# Shaping a minibinder for endoribonuclease YbeY

The target is endoribonuclease YbeY from Candidatus Pelagibacterales.

Target sequence: MIKTNILIDNNIWFNRIKNPNDYFKKKLIKLSKVMPKLKKKYEISILLSSSKEIKELNKKFRKKNKVSDVLSFPFWDELNPKIFKNDKIYLGDIAICFEVINGRAKNKNFKLEFDKAWVHGFLHLLGYDHNNEKNYKKMNNLEKKIINFI

Starting binder sequence: GFDFSFSGGSPERMKMAKEFLQSPEGQELIDVLKEVLSEKNYNEVVELLKHGVSSGLVGAYLKILDEYKKATKEQKAKIEQLLDKMHNALNQ

A model of the two together, with the target as the first chain:
Amino acid sequence: MIKTNILIDNNIWFNRIKNPNDYFKKKLIKLSKVMPKLKKKYEISILLSSSKEIKELNKKFRKKNKVSDVLSFPFWDELNPKIFKNDKIYLGDIAICFEVINGRAKNKNFKLEFDKAWVHGFLHLLGYDHNNEKNYKKMNNLEKKIINFI
Amino acid sequence: GFDFSFSGGSPERMKMAKEFLQSPEGQELIDVLKEVLSEKNYNEVVELLKHGVSSGLVGAYLKILDEYKKATKEQKAKIEQLLDKMHNALNQ
């Protein structure tokens, strides 16, 4: 089970995603089915963000493994059983830029481009990366599987 | 520093953040941050906390600081655990 906490930088997001909490509830139920190894209760924060906020975050954090206009901020240095004495694991934050997603979709399929962005960010929170060719192909294949199913 | 006037923090969330920081757990977080960080970086991190910035972003900011990288495993684990408690307090 994956719980989301939504922080919205700008109300313009509601023009494309009318009810973000309900949207993620439905999508994450399906994601949990395609990723059955996610046995624990997870929690993430989704920052529905803007170009201005993303630019400040990029300026401050110097992206290294971020090639998309989504930013991922894993919370724990490592997922260690000693850290998780509660049932719930806070994985961290995903910041998503409205203007990039909206421009990429060009009035066609905003939700598809949005799903690609947050799924990519979610996999980074789980420790997937693309620091070499093998890892890139593995992560990319999983992303495609998730997107086709959810 | 960050300009978080646009980070989506509401006045209500900022009030909850300040209330947490006054709690025993919040004071414990303050104390360990003082142990680890220089006064300049400590002040900036505390401002992020007061503004109700997501614990994920605060944690990420800490990880790029050389002072935090040099902290002991015990200090880092304590900070992470207290930030997680703050997350729970702000997001119920």

All structures and effects of substitutions described here are computed predictions, not measurements.

## Helix 4 and its flanking contacts

For this binder, S55Y is predicted to hinder binding. In the starting design, S55 sits in helix 4 and only grazes the target's F75 and Y90. The mutant cannot be placed on the target with confidence, so its contacts are unknown, but a tyrosine ring may need more room than this position offers.

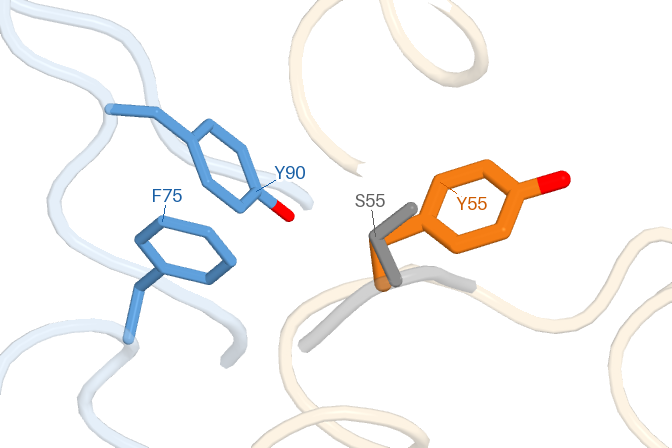
S55Y beside target F75 and Y90, with the old side chain in gray, the new one in orange and target residues in blue. Throughout, dashed lines are the polar contacts of just the one model drawn; the text goes by what most predictions agree on, which may be fewer bonds.

The mutant with F6Q, Y61F and L83R shows far poorer predicted binding than the starting design. Originally, the binder's loop residue F6 lies against target K52 and E53, Y61 in helix 4 against target K60 and F61, and L83 in helix 6 against target F75. Making two nonpolar contacts polar could be costly, though the effect of removing the tyrosine hydroxyl cannot be separated out.

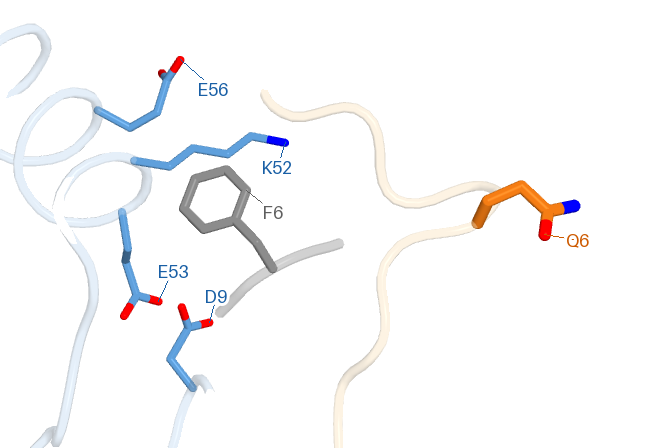
F6Q, overlaid on the earlier pose, near target D9, K52, E53 and E56.

R13K, H87W and N91D together, set against the starting design, are predicted to be far worse. Binder R13 hardly reaches target L7, while N91 rests on target N5. Binder H87 is more involved, hydrogen bonding to target E43 and contacting Y90. A bulkier tryptophan may not preserve that arrangement, and the new aspartate might repel the same glutamate.

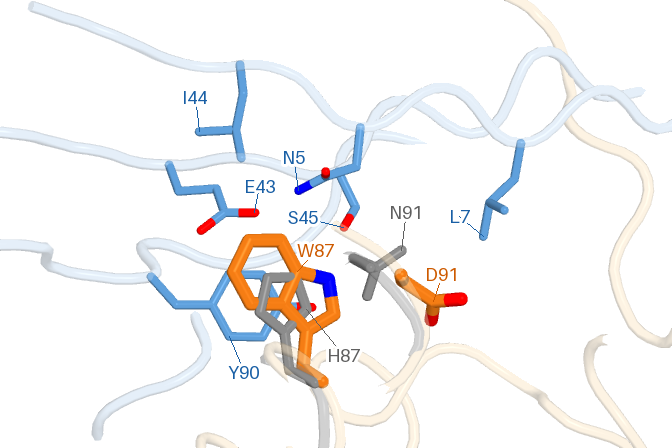
H87W and N91D, overlaid on the earlier pose, near target N5, E43 and Y90.

Relative to the starting design, S55A, G56R and D84T make the modelled interaction much weaker. Before the change, binder S55 is marginal, D84 leans on target F75 and W76, and the backbone of G56 hydrogen bonds to target Y90. Glycine lets a helix approach a surface very closely, so a long, charged arginine is a plausible obstacle.

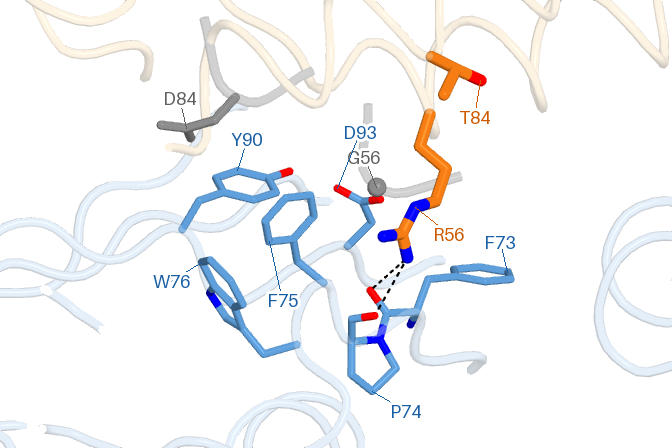
G56R and D84T among target F73, F75, W76, Y90 and D93.

Carrying F2V, G56I and E80Q, the binder is expected to interact far more weakly than the starting design. Binder F2 originally covers target K60 and F61, while E80 touches target W76 and hydrogen bonds to the backbone of D77. Valine has less reach than phenylalanine, and isoleucine may crowd the glycine site, but there is no reliable pose to confirm either idea.

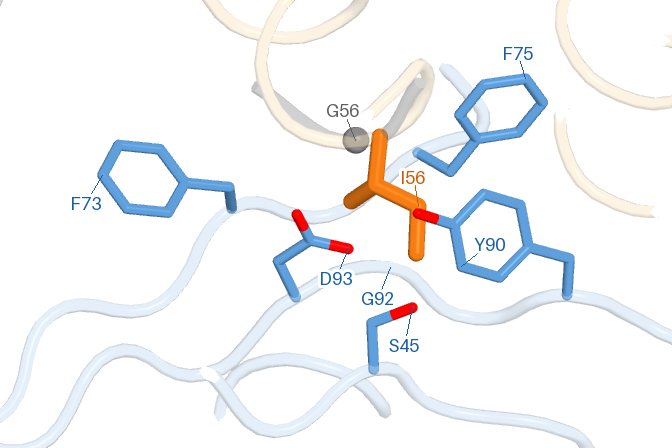
G56I, overlaid on the earlier pose, facing target F73, F75, Y90, G92 and D93.

For this binder, A60L alone is predicted to hinder binding severely. A60, in helix 4, fits its methyl group against the rings of target F61 and F73. Leucine is also hydrophobic, yet the mutant finds no dependable placement. The likely lesson concerns volume: an aromatic surface can suit nonpolar chemistry and still leave room for only a short side chain.

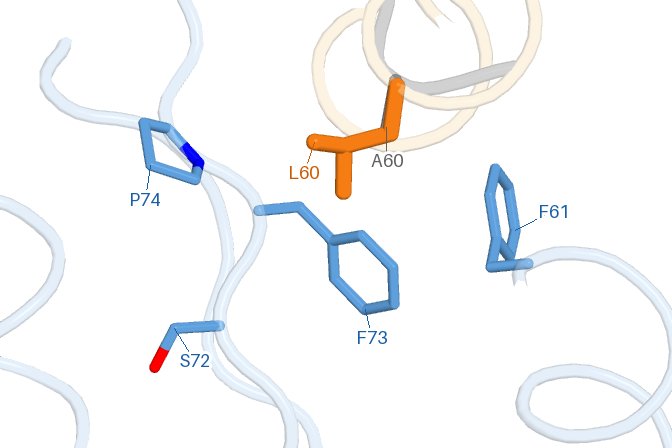
A60L, overlaid on the earlier pose, beside target F61, S72, F73 and P74.

The mutant with R13W, Y61E and K63Y shows much poorer computed binding than the starting design. Binder K63 originally forms a salt bridge with target D77 and hydrogen bonds to the backbone of P74 and F75, a network that uncharged tyrosine is unlikely to reproduce. Y61E also removes the ring that meets target K60 and F61. Either loss could matter, as could the added bulk at peripheral binder position 13.

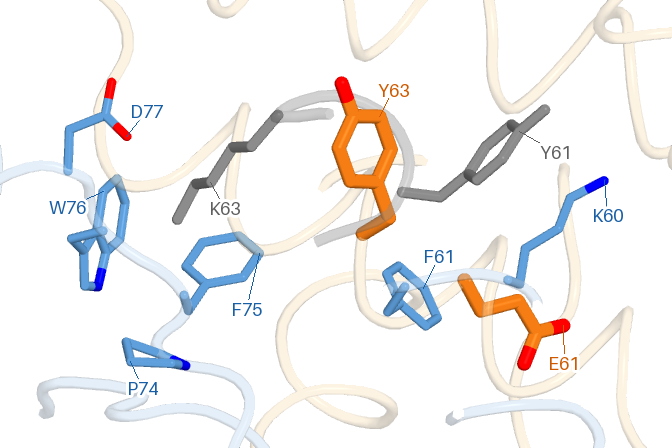
K63Y and Y61E, overlaid on the earlier pose, near target K60, F61, P74, F75 and D77.

With F6Y, E80K and H87W, the prediction comes out far worse than for the starting design. Binder E80 lies near the like charge of target D77, so lysine might seem a natural fit. Here, however, it arrives with an extra hydroxyl beside target K52 and E53, and with the loss of the histidine that bonds to target E43. H87W is shared with an earlier poor mutant, which makes it a suspect without isolating it.

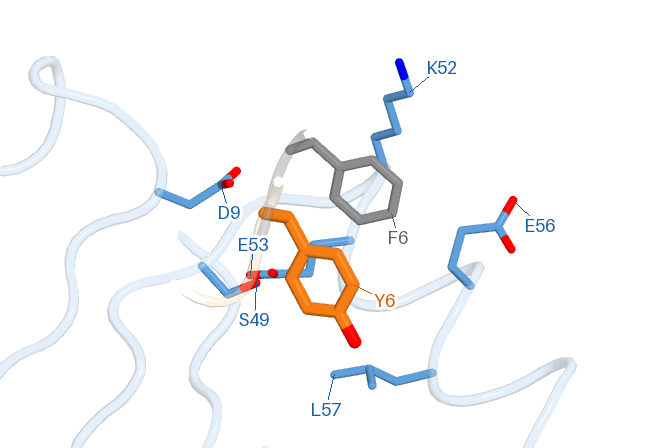
F6Y, overlaid on the earlier pose, near target K52, E53, E56 and L57.

## Packing against the target's aromatic rings

Relative to the starting design, still the best design so far, I64L makes the predicted interaction weaker. Binder I64, in helix 4, presses against target F61. Leucine has the same volume but branches farther from the backbone, so this contact may depend on shape. The mutant's pose is too uncertain to show what changes.

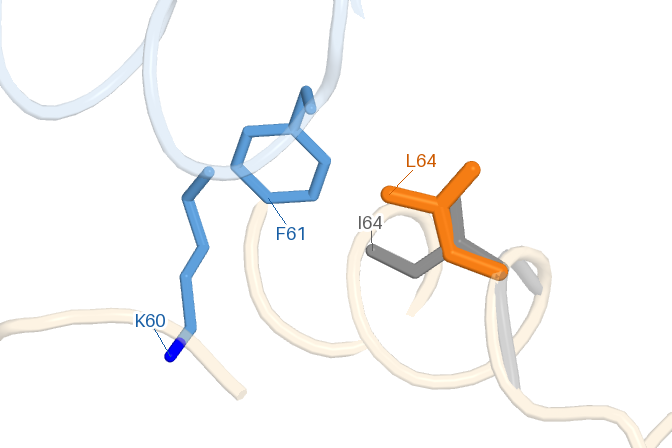
I64L, overlaid on the earlier pose, beside target K60 and F61.

Carrying G56A, the binder forms a modelled interaction that is stronger than that of the starting design. Where glycine offers a backbone hydrogen bond to target Y90, alanine instead nestles against target F75, Y90, G92 and D93. Nearby, binder S55 settles onto target F75 and binder L57 reaches target F61, although binder K63 loses its hydrogen bond to the target's F75 backbone.

The methyl group appears to fill a small gap that arginine and isoleucine probably overfill. Alanine also favors a helix more than glycine does, which may contribute. This mutant becomes the best design so far, and G56A is carried forward.

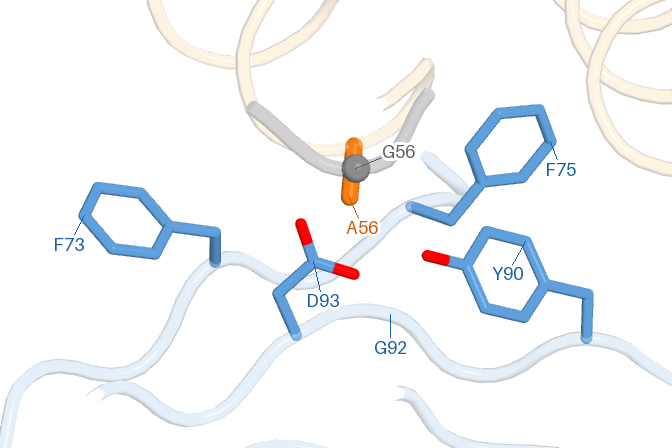
G56A among target F73, F75, Y90, G92 and D93.

For this new binder, L57I, A60S and D84Y together are predicted to help binding. Binder I57 meets the same target residues as the leucine it replaces: L57, F61 and F73. Binder S60 stays against target F61 but no longer against F73. In helix 6, Y84 keeps the aspartate's contacts with target F75 and W76 and extends to Y90, and a ring plausibly suits these aromatic neighbors better than a carboxylate does.

Elsewhere, binder S7 gains a hydrogen bond to target E53, and binder K63 recovers its bond to the target's F75 backbone. This mutant alone cannot say which substitution is responsible. All three join G56A in the best design so far.

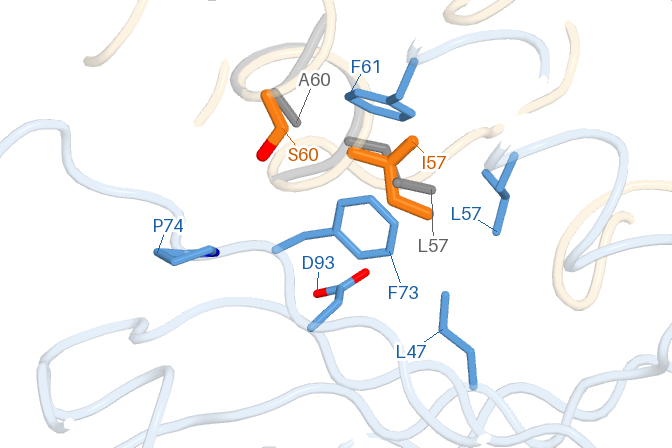
Binder substitutions L57I and A60S near target L47, L57, F61 and F73.

## Helix 6 and the surface around target F75

The mutant with Y61F, Q81K and Y84D shows far poorer predicted binding than the best design so far. Binder Q81 only brushes target W76, whereas Y84 spans target F75, W76 and Y90, so returning to aspartate may give up useful aromatic packing. Earlier designs do dock with aspartate there, however, so the new lysine or the missing hydroxyl near target K60 and F61 may also contribute.

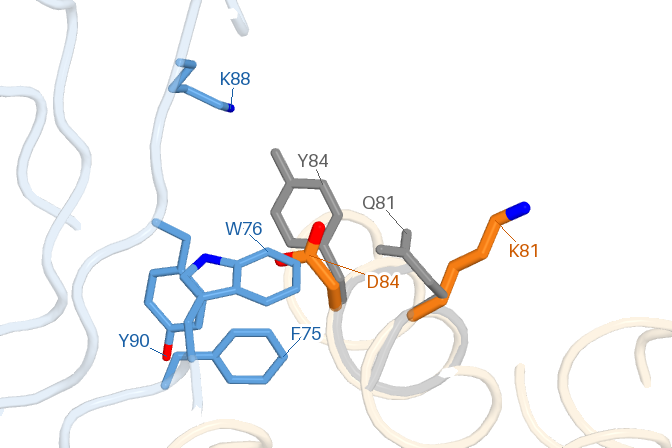
Y84D and Q81K, overlaid on the earlier pose, near target F75, W76, K88 and Y90.

S60V, L83F and Y84N, compared with the best design so far, give a far worse prediction. Valine adds a branch where binder S60 meets target F61, echoing the apparent crowding by leucine. Phenylalanine enlarges binder position 83 against target F75, while asparagine removes the ring next door. Without a trustworthy pose, the loss cannot be divided among them.

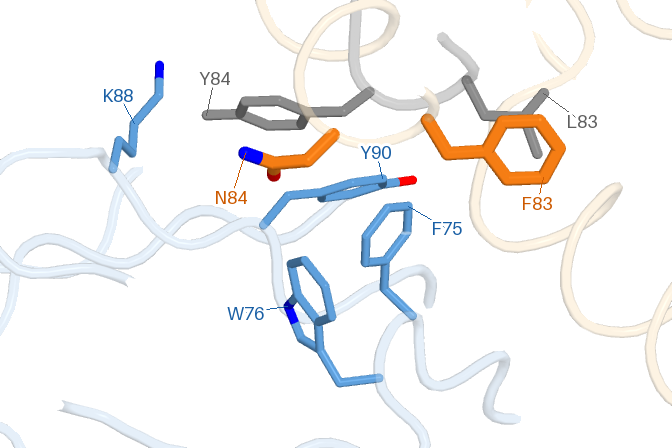
Y84N and L83F beside target F75, W76, K88 and Y90.

Relative to the best design so far, F4Y, S7K and A56L make the computed interaction much weaker. Before these substitutions, binder F4 rests on target K52, and S7 touches target L47 while hydrogen bonding to E53. Binder A56 is by now surrounded by target F73, F75, Y90, G92 and D93. Leucine probably exceeds that space, and lysine may disturb the loop's short polar contacts.

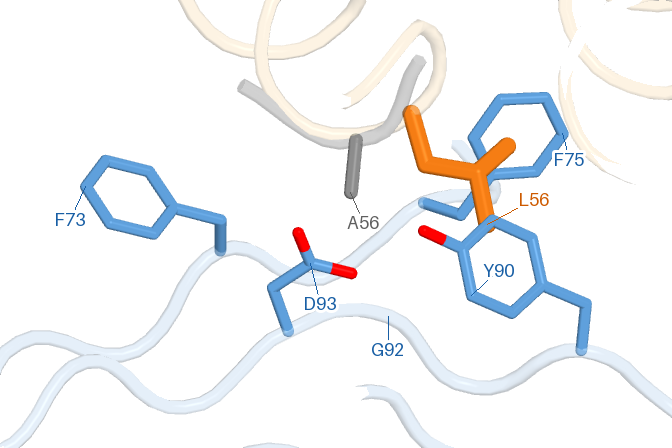
A56L, overlaid on the earlier pose, among target F73, F75, Y90, G92 and D93.

Carrying A56M, Y61F and Y84L, the binder is expected to interact far more weakly than the best design so far. Methionine is flexible, but it is still much larger than the alanine tucked beside target F75 and Y90. The mutant also loses the ring facing target W76 and the hydroxyl near target K60 and F61. The result fits a size limit at binder position 56 without proving one.

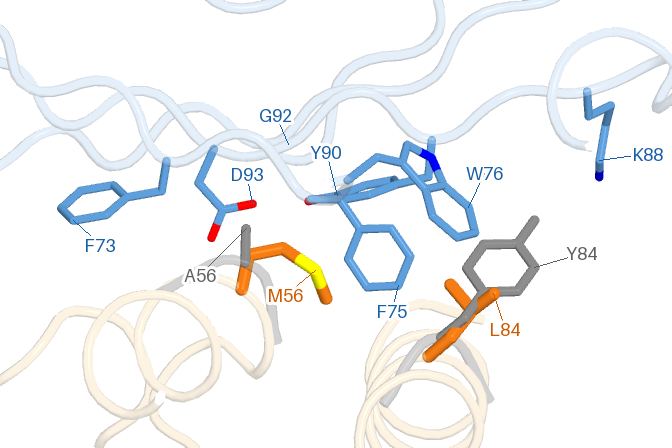
A56M and Y84L near target F73, F75, W76, Y90 and D93.

## The rim and the central hydrophobic patch

For this binder, E80Y is predicted to be roughly binding-neutral. Binder E80 contacts target W76 and hydrogen bonds to the backbone of D77. Tyrosine keeps the W76 contact and adds target F75, but the hydrogen bond disappears, as does the packing of binder S55 against F75. The gains and losses may simply cancel, and the best design so far keeps its glutamate.

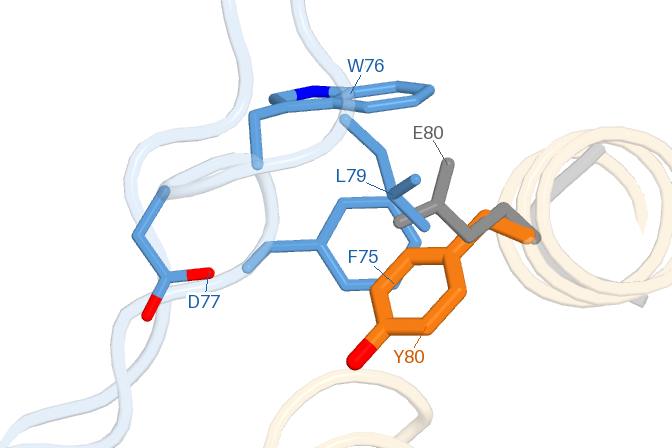
E80Y beside target F75, W76, D77 and L79.

The I57L mutant shows poorer predicted binding than the best design so far, so isoleucine stays. Both side chains contact target L57, F61 and F73, and the mutant even gains a backbone hydrogen bond between binder N91 and target K3. The contacts therefore do not explain the decline, though a subtle difference in fit might. Because this reversal is made alone, it shows that the predictions prefer isoleucine here when binder S60 and Y84 are present.

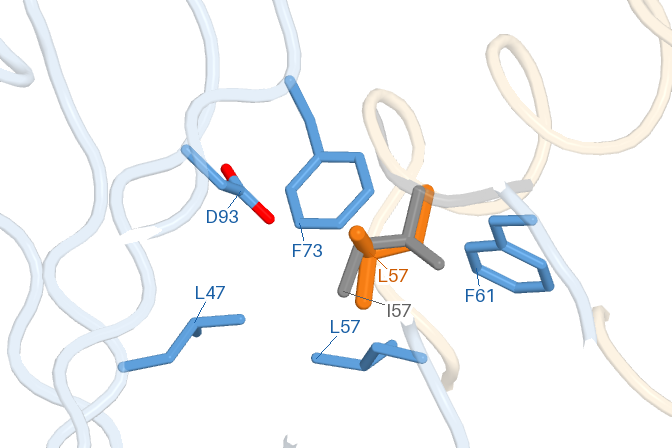
Binder substitution I57L among target L47, L57, F61, F73 and D93.

## The whole interface

The best design overall carries G56A, L57I, A60S and D84Y. It is predicted to bind far better than the starting design, and its interface is modelled with confidence.

Final binder sequence: GFDFSFSGGSPERMKMAKEFLQSPEGQELIDVLKEVLSEKNYNEVVELLKHGVSSAIVGSYLKILDEYKKATKEQKAKIEQLLYKMHNALNQ

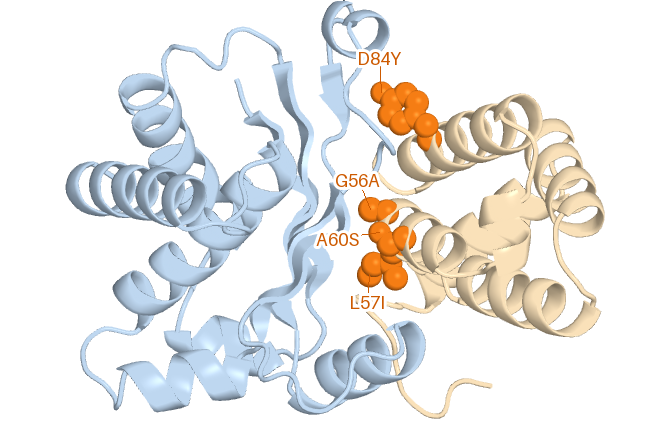
The final complex, with the target in pale blue, the binder in pale orange and side chains that differ from the start as orange spheres.

The predictions favor a binder whose helix 4 fits closely against the target's F61, F73, F75 and Y90. Along that helix, the clearest preferences come from single substitutions: alanine over glycine at 56, isoleucine over leucine at 57 and 64, and serine over tyrosine at 55. Position 60 appears to need a small residue, with alanine and serine both accommodated.

Around this center, the favored binder places Y84 and L83 against the target's aromatic patch at F75, and Y61 against target K60 and F61. It keeps hydrogen bonds from H87 to target E43, from K63 to the target's F75 backbone and from S7 to target E53. These positions change only in combination, so their individual worth is less certain. Binder position 80 accepts glutamate or tyrosine about equally.

What the predictions chiefly disfavor is added bulk where helix 4 comes closest to the target. Every mutant with a residue larger than alanine at binder position 56, or with valine or leucine at 60, fares far worse. They favor small side chains at those two sites, isoleucines beside them, and larger aromatic residues farther out.